# Reading a nanobody interface on a META domain-containing protein

## The surface the binder covers

The target is a META domain-containing protein from Bacteroidota, and the sequence used here may be only one domain of it. The binder is a nanobody, a single antibody domain that usually meets its target through three variable loops. Every structure and every effect on binding described below was computed by a structure prediction model; none was measured in a laboratory.

Both chains are numbered sequentially from their first residue, so the nanobody positions do not follow an antibody numbering scheme.

Target sequence: MKTPFLIVVLVLFTLNGCNTANNADDIEGYYTGTFQRGEIISNVTLNLNGKNFSGESDIAKFPAICNGNFTILNDMVTFDNLCPWTAEFDWSLILSNEWHFTIDYNKLTLTNSIGDIYILTK

Starting nanobody sequence: QVQLVESGGGLVQPGGSLRLSCAASGFTISEADMYWVRQAPGKGPEWLSHMSGLGGITKYTDSVKGRFTISRDNAKNTLYLQMNSLKPDDTAVYYCVAFPYRHPGESYWGQGTQVTVSS

Backbone model:
Amino acid sequence: MKTPFLIVVLVLFTLNGCNTANNADDIEGYYTGTFQRGEIISNVTLNLNGKNFSGESDIAKFPAICNGNFTILNDMVTFDNLCPWTAEFDWSLILSNEWHFTIDYNKLTLTNSIGDIYILTK
Amino acid sequence: QVQLVESGGGLVQPGGSLRLSCAASGFTISEADMYWVRQAPGKGPEWLSHMSGLGGITKYTDSVKGRFTISRDNAKNTLYLQMNSLKPDDTAVYYCVAFPYRHPGESYWGQGTQVTVSS
């Protein structure tokens, strides 16, 4: 596993009389689901509304979601976490930086370059 | 093989400055999330500063904001921490930490460099 999980070449989809999925408006919503790093799974909530996110985890700081802003470019979402970054916990667990996303109906999946996964349903 | 080598620590008087360097090999520094973490005797690790690989986003914990500055030189594949207005409470071993995008699920730590702030 040597290559970043970034290889999403632009794929053009033809419309068949349905609205296009995978745009900014389709990502919005109040989600519940899981975060996973390795074998450890936590239950999480994630609200995506306008350009803002907020959320919680049932395992403290695993992940640390809190709140901030997000932006979308193609199939990537970037989180700018605006909560205080306190020194006493692992900062790689903060919801921040770039995540690849996919949407299938009401299911949102986020993956990042270090192998973390959110599986979320609204 | 990923390797991080910190340098630039030493003994300095309160109010002084030091610049730490972290020379990286085995990955491109702009393709990694990078952190400075310190550990003082008898204390847990303190995460001080972050620089993201792609966006160059920087973050600082409150106790070092305005005194410490993270930066990188991509041509030298090196991360820096400029430390100003040093206090005795800054005495610790300072570690460079990398999460390279080509090595998902793994963090890499250097051996650390000692900073001692004392009269």

The nanobody covered a patch of the target with three kinds of chemistry. Trp85, Phe89 and Trp91 offered broad aromatic surface. Asp80, Asp90 and Glu98 brought negative charge. Asn97, Ser92 and Ser113 were polar but neutral, and Ile114 added a greasy spot near the two serines.

In the starting model, the binder's first loop placed Tyr35 against Trp91 and hydrogen-bonded Asp33 to Asn97. From the second loop, His50 packed against Trp85 and Trp91 and also hydrogen-bonded to Asn97, while Lys59 reached Asp80. The third loop lay along Ser92, Ser113 and Ile114, with Phe99, Tyr101, Pro104 and Gly105 all in contact. Framework residues Glu46, Trp47 and Thr61 completed the interface around Ala87 and the neighboring aromatics.

Each trial below changed the best design so far, and an edit was carried forward only if the calculation ranked the result higher.

## Lysine 59 and the first loop

Trial 1 was lysine 59 to tryptophan, at the end of the second loop. The calculation strongly disfavored it, and the starting design was kept. Lys59 had formed a salt bridge with the target's Asp80, hydrogen-bonded through its side chain to the backbone of Asn81, and packed against Trp85. With Trp59, the model could not settle on a reliable placement, so there were no new contacts to interpret. A likely reason is charge: tryptophan is neutral and cannot replace lysine's salt bridge with Asp80.

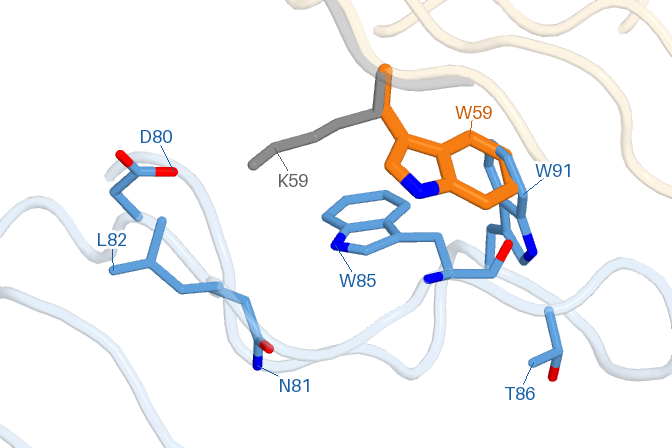
Close-up of lysine 59 to tryptophan laid onto the earlier design's pose, with the old side chain in gray, the new one in orange, and target residues including Asp80, Asn81, Trp85 and Trp91 in blue. Throughout, dashed lines are the polar contacts of just the one model drawn; the text goes by what most predictions agree on, which may be fewer bonds.

Trial 2 moved to the first loop with tyrosine 35 to leucine. Predicted affinity fell sharply, and the edit was dropped. Tyr35 had packed its ring against the target's Trp91. Leucine is also greasy but has no aromatic ring, which may be why it was a poor substitute beside a tryptophan. No trustworthy pose came back for this variant.

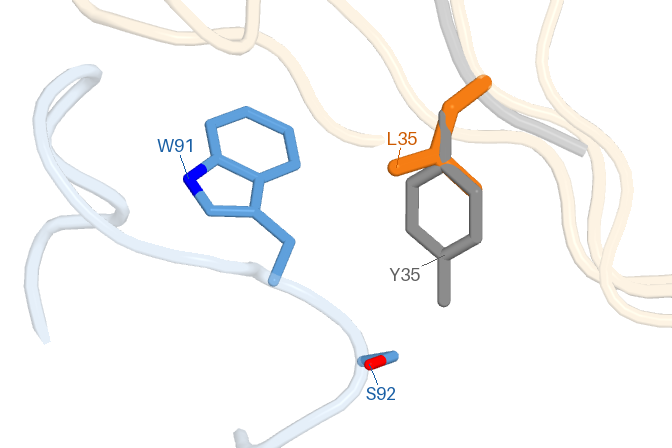
Close-up of tyrosine 35 to leucine laid onto the earlier design's pose, with the target's Trp91 and Ser92 drawn.

Trial 3 combined two first-loop edits, aspartate 33 to histidine and tyrosine 35 to threonine. The pair was heavily disfavored by the calculation, leaving the best design so far unchanged. Before the edits, Asp33 had hydrogen-bonded to Asn97 and Tyr35 had packed against Trp91. Afterward, the binder's position was too uncertain to read. Both original side chains were gone at once, so this trial alone could not divide the blame between them.

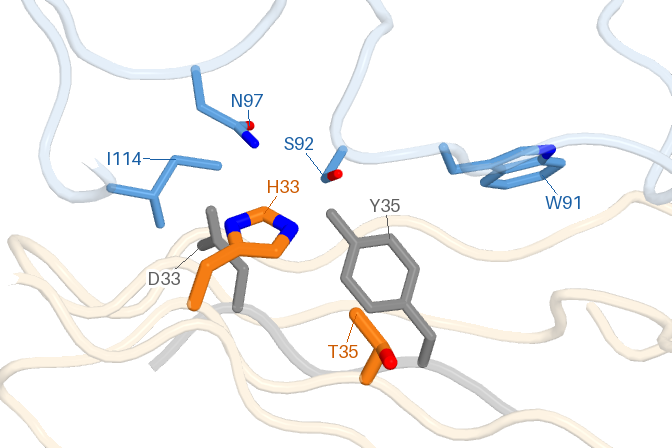
Close-up of aspartate 33 to histidine with tyrosine 35 to threonine, showing the target's Trp91, Ser92, Asn97 and Ile114.

Trial 4 tested one half of that pair, aspartate 33 to histidine, with Tyr35 intact. Predicted affinity again fell by a large margin, and the edit was not kept. The histidine change was therefore costly by itself, although that does not clear the threonine of a share in the previous result. The hydrogen bond from Asp33 to Asn97 was the contact at stake, and the model gave no dependable arrangement to replace it. Histidine can form hydrogen bonds too, so that ability alone was apparently not enough here.

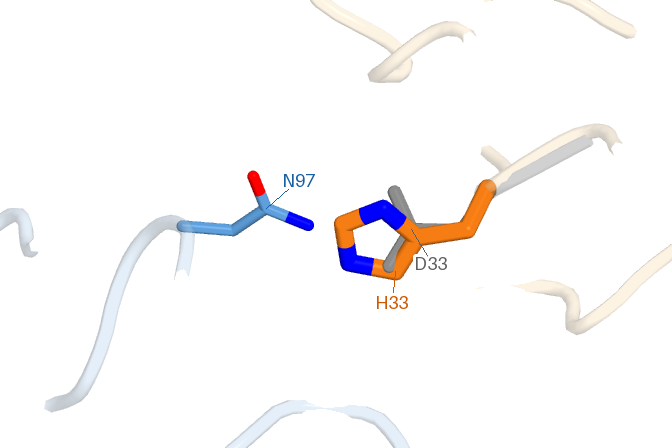
Close-up of aspartate 33 to histidine laid onto the earlier design's pose, with the target's Asn97 drawn.

Trial 5 was aspartate 33 to serine. It was strongly disfavored as well, and Asp33 stayed. Serine is small and polar, and like histidine it can hydrogen-bond, yet the model again failed to place the binder confidently. What serine and histidine both lack is aspartate's carboxylate group, so that group may matter at this position.

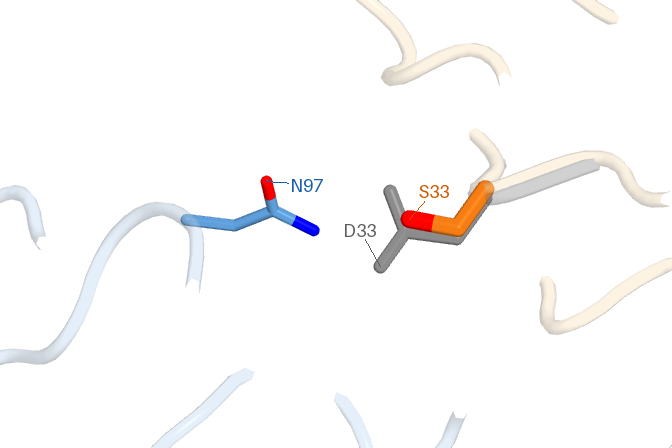
Close-up of aspartate 33 to serine laid onto the earlier design's pose, with the target's Asn97 drawn.

Trial 6 returned to the second loop with lysine 59 to proline. The calculation marked it down severely, and the best design so far still had the starting sequence. The contacts at risk were those of the first trial: the salt bridge with Asp80, the side-chain hydrogen bond to the backbone of Asn81, and the packing against Trp85. No firm pose emerged. Proline, like tryptophan, has no positive charge to offer Asp80, which fits both results at this position.

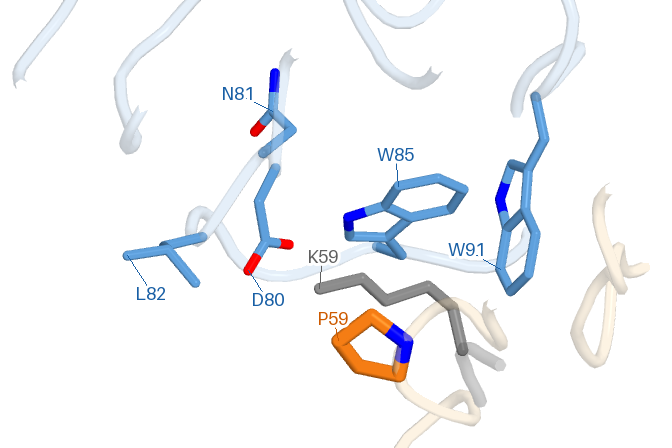
Close-up of lysine 59 to proline laid onto the earlier design's pose, with target residues including Asp80, Asn81, Trp85 and Trp91 drawn.

## The third loop and its neighbors

Trial 7 made two third-loop edits together, tyrosine 101 to phenylalanine and serine 107 to lysine. The pair was favored by the calculation and became the best design so far. Residue 101 packed against the target's Ser113 both before and after, losing only its hydroxyl group. Residue 107 changed more: Ser107 had no steady contact with the target, whereas Lys107 formed a salt bridge with Asp90. That new pairing of opposite charges is a plausible source of the gain, but the edits were never separated, so the credit remains shared.

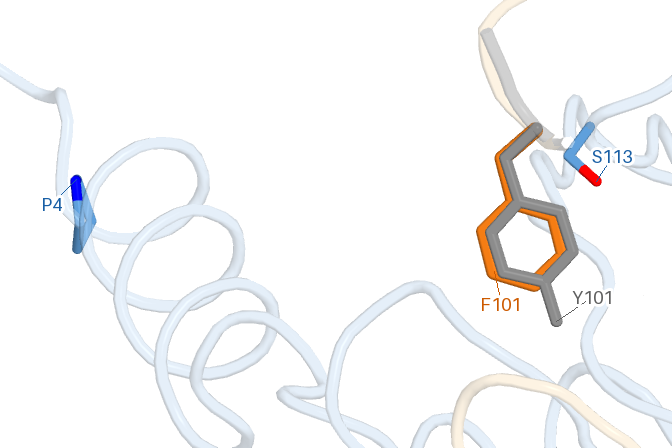
Close-up of tyrosine 101 to phenylalanine, with the target's Pro4 and Ser113 drawn.

Trial 8 was histidine 103 to tyrosine, in the same loop. Predicted affinity rose, and the edit was carried forward. Neither His103 nor Tyr103 made a steady contact with the target. The one recorded gain was nearby, where Phe101 now packed against Ile114 as well as Ser113. Tyr103 may have helped indirectly by influencing the loop, but the contacts do not establish how.

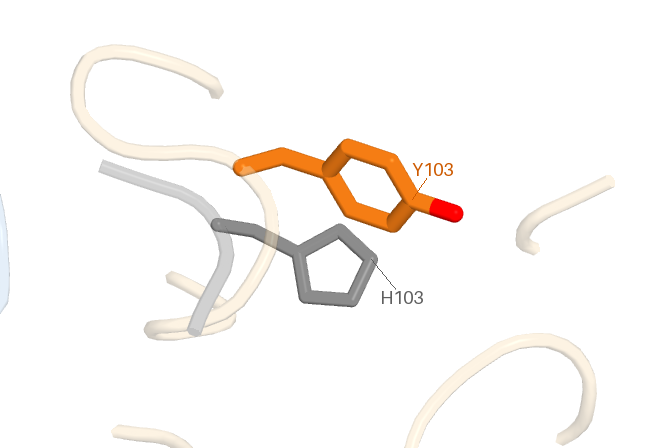
Close-up of histidine 103 to tyrosine, where no target residue is close enough to be drawn.

Trial 9 paired aspartate 33 to leucine with histidine 50 to threonine, spanning the first and second loops. Predicted affinity dropped steeply, and both edits were discarded. In this version of the best design, Asp33 only grazed Asn97 and Ile114, while His50 packed against Trp85 and Trp91 and hydrogen-bonded to Asn97. The variant had no well-defined pose. Replacing His50 removed an aromatic ring from beside two tryptophans, which may have hurt, but the simultaneous loss of Asp33 prevents a clean verdict on position 50.

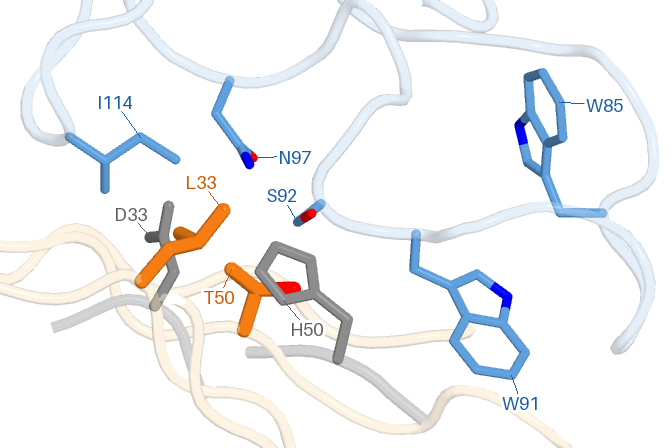
Close-up of aspartate 33 to leucine with histidine 50 to threonine, showing the target's Trp85, Trp91, Ser92, Asn97 and Ile114.

Trial 10 changed phenylalanine 99 to tryptophan and glycine 105 to methionine, both in the third loop. The combination was disfavored by a wide margin, so neither edit was retained. Phe99 had packed against Ser92 and Ile114, and Gly105 had made a backbone-to-backbone hydrogen bond with Ile114. Both replacements are bulkier than the originals, so crowding is a reasonable guess. The model offered no reliable pose to confirm it, and the two edits cannot be told apart.

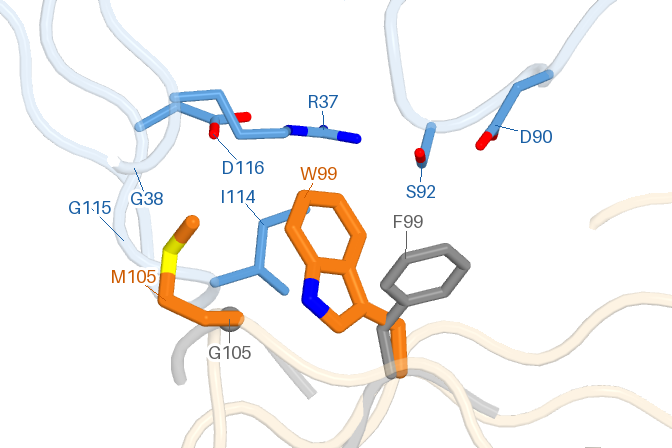
Close-up of phenylalanine 99 to tryptophan with glycine 105 to methionine laid onto the earlier design's pose, with target residues including Asp90, Ser92 and Ile114 drawn.

## The second loop near Asn97 and Glu98

Trial 11 was threonine 58 to lysine. Predicted affinity stayed essentially level, and the edit was not adopted. Thr58 had no steady contact with the target, and Lys58 found none either. A positive charge is useful only if it has a partner, and here the model showed no partner, which agrees with the flat result.

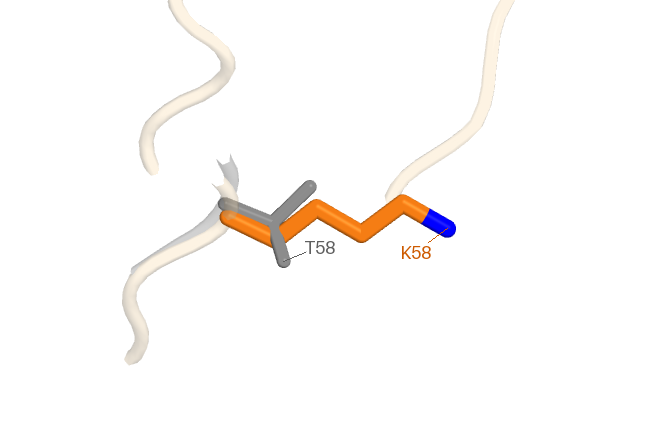
Close-up of threonine 58 to lysine, where no target residue is close enough to be drawn.

Trial 12 was serine 52 to histidine. The calculation disfavored it, though less severely than the large losses above, and Ser52 was kept. Locally, the edit looked productive: Ser52 had only brushed Asn97, while His52 packed against Asn97 and Glu98 and hydrogen-bonded to Glu98. Elsewhere, His50 lost its packing against Trp85 and its hydrogen bond to Asn97, and Lys59 lost its hydrogen bond to the backbone of Asn81. The larger side chain may have disturbed these neighbors, costing more than its own contacts returned.

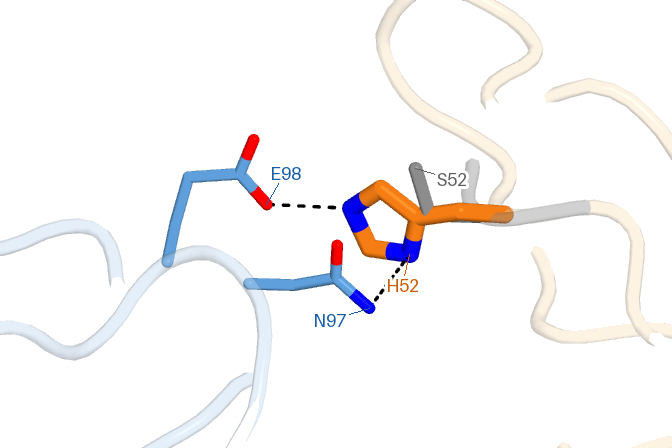
Close-up of serine 52 to histidine, with the target's Asn97 and Glu98 drawn.

Trial 13 was leucine 54 to glycine. It was favored by the calculation and became the best design so far. Leu54 had packed against the target's Glu98, and Gly54 merely skimmed it. In exchange, Ser52 now packed against Asn97, and Ile57 packed against Asp80. One likely reason is polarity: a greasy leucine is a poor match for a charged glutamate, so giving up that contact may have cost little.

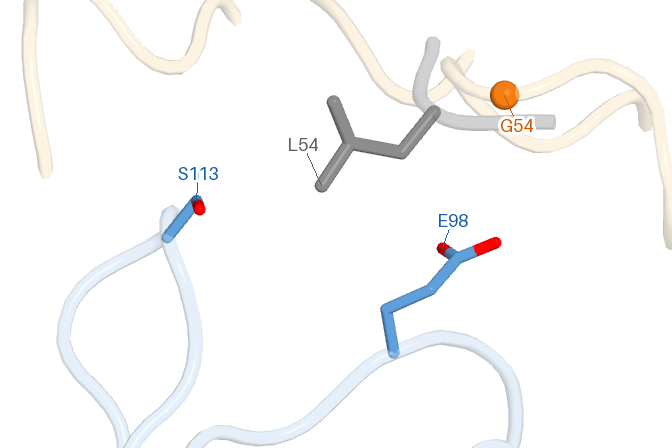
Close-up of leucine 54 to glycine, with the target's Glu98 and Ser113 drawn.

Trial 14 tried glycine 54 to alanine. Predicted affinity was practically unchanged, and glycine stayed. Ala54 made the same faint contact with Glu98 as Gly54 had. Alanine adds only a methyl group, so the similar result suggests that this spot accepts either very small residue.

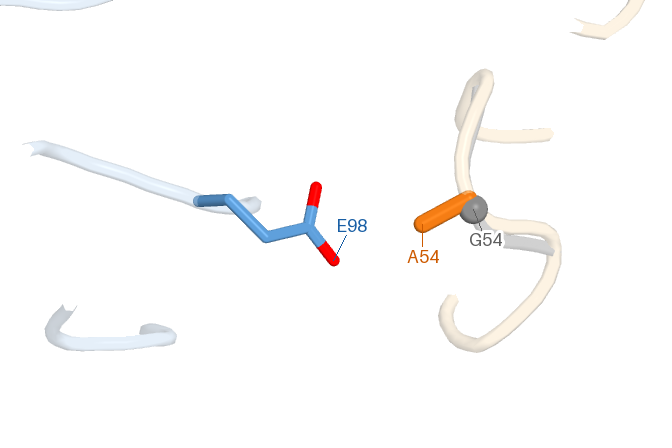
Close-up of glycine 54 to alanine, with the target's Glu98 drawn.

## Across the three loops

Trial 15 was phenylalanine 99 to tyrosine, in the third loop. The calculation saw no real difference, so Phe99 remained. Tyr99 kept the packing against Ser92 and Ile114 and added hydrogen bonds to Asp90 and Ser92. More contacts did not mean a better prediction. Perhaps the cost of taking the hydroxyl group out of water offset the new bonds.

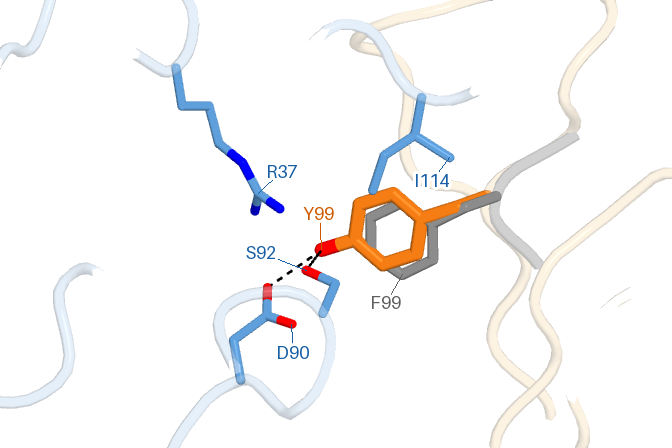
Close-up of phenylalanine 99 to tyrosine, with target residues including Asp90, Ser92 and Ile114 drawn.

Trial 16 repeated aspartate 33 to serine, now in the improved background. Predicted affinity fell heavily once more, and Asp33 was retained. Asp33 had been hydrogen-bonded to Asn97, whereas Ser33 hardly reached it. The whole binding pose shifted, and contacts were lost elsewhere: His50 and Lys59 no longer packed against Trp85, and Ile57 no longer packed against Asn97. Serine's shorter side chain may have been unable to keep the link to Asn97.

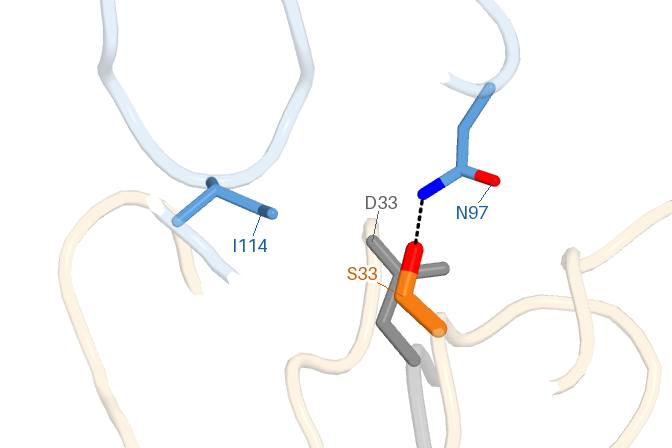
Close-up of aspartate 33 to serine, with the target's Asn97 and Ile114 drawn.

Trial 17 was tyrosine 35 to aspartate. It was strongly disfavored, and the tyrosine stayed. By this stage, Tyr35 packed against both Trp91 and Ser92. Aspartate supplies a charge but no ring, and the model could not position the variant with any certainty. Like leucine, it lacked the aromatic surface that probably suits Trp91.

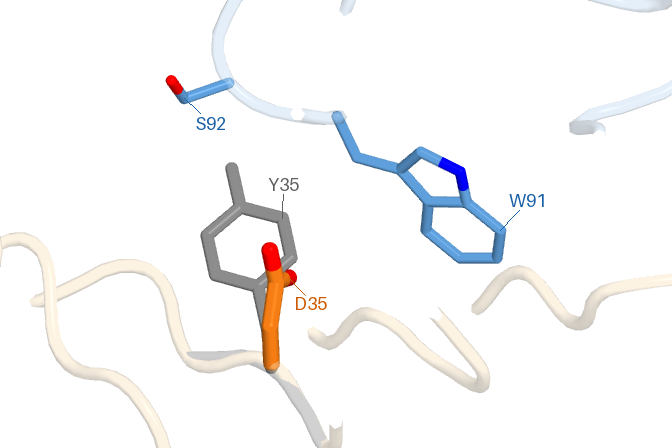
Close-up of tyrosine 35 to aspartate laid onto the earlier design's pose, with the target's Trp91 and Ser92 drawn.

Trial 18 was isoleucine 57 to tyrosine, in the second loop. The calculation disfavored it by a large margin, and the edit was rejected. Ile57 had packed against Asp80 and Asn97, but Tyr57 kept only Asn97. Lys59 gained packing against Trp91, while Asp33 lost its hydrogen bond to Asn97 and His50 lost its packing against both Trp85 and Trp91. The bulkier tyrosine may have pushed the neighboring residues out of place.

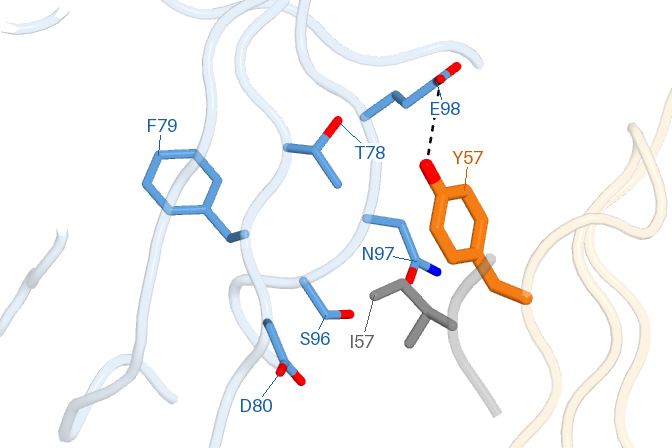
Close-up of isoleucine 57 to tyrosine, with target residues including Asp80, Asn97 and Glu98 drawn.

## The final design

The best design overall was the one reached with leucine 54 to glycine. It also carried tyrosine 101 to phenylalanine, serine 107 to lysine and histidine 103 to tyrosine. The calculation favored it over the starting design by a large margin, and its predicted interface was confident. Whether it binds in reality remains unknown.

Final nanobody sequence: QVQLVESGGGLVQPGGSLRLSCAASGFTISEADMYWVRQAPGKGPEWLSHMSGGGGITKYTDSVKGRFTISRDNAKNTLYLQMNSLKPDDTAVYYCVAFPFRYPGEKYWGQGTQVTVSS

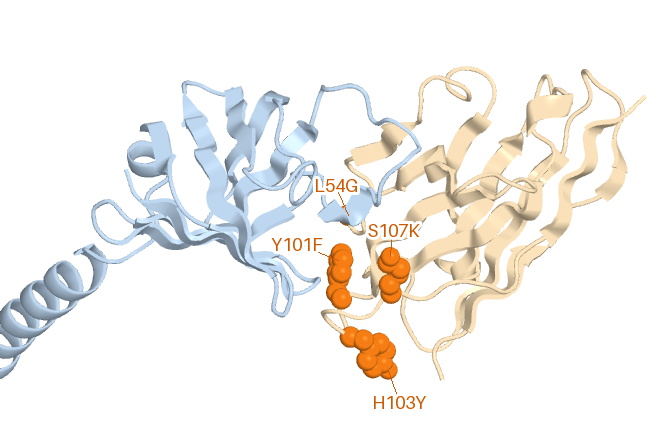
The whole final complex, with the target in pale blue, the binder in pale orange, and the side chains that differ from the start shown as orange spheres.

## What this target wants from a binder

The predictions favor an aromatic side chain facing Trp91. Tyr35 filled that role, and leucine and aspartate each failed alone. His50 also lay against Trp85 and Trp91, but its only replacement was tested alongside another edit, so its importance is likely rather than isolated.

They favor an acid near Asn97. Asp33 did not tolerate histidine or serine, and serine failed in two backgrounds. Merely being able to hydrogen-bond was not a sufficient qualification.

They favor positive charge where the target is acidic and within reach. Lys59 paired with Asp80, and neither tryptophan nor proline could stand in for it. Lys107 paired with Asp90 in a favored design, although phenylalanine 101 arrived with it. Lys58, which found no partner, brought no predicted benefit.

Along Ser92, Ser113 and Ile114, they favor a third loop with aromatic residues at 99 and 101. Phenylalanine and tyrosine were equivalent at 99. Tryptophan there, combined with methionine in place of Gly105, was strongly disfavored, so added bulk is a risk, though it is unclear which edit did the harm.

Near Asn97 and Glu98, they favor modest side chains: serine at 52, glycine or alanine at 54, and isoleucine rather than tyrosine at 57. Avoid judging an edit only by the contacts it gains. His52 gained several and still lost ground, because its neighbors let go of theirs. The framework contacts of Glu46, Trp47 and Thr61 persisted in the final model, but no trial changed them, so their contribution remains untested.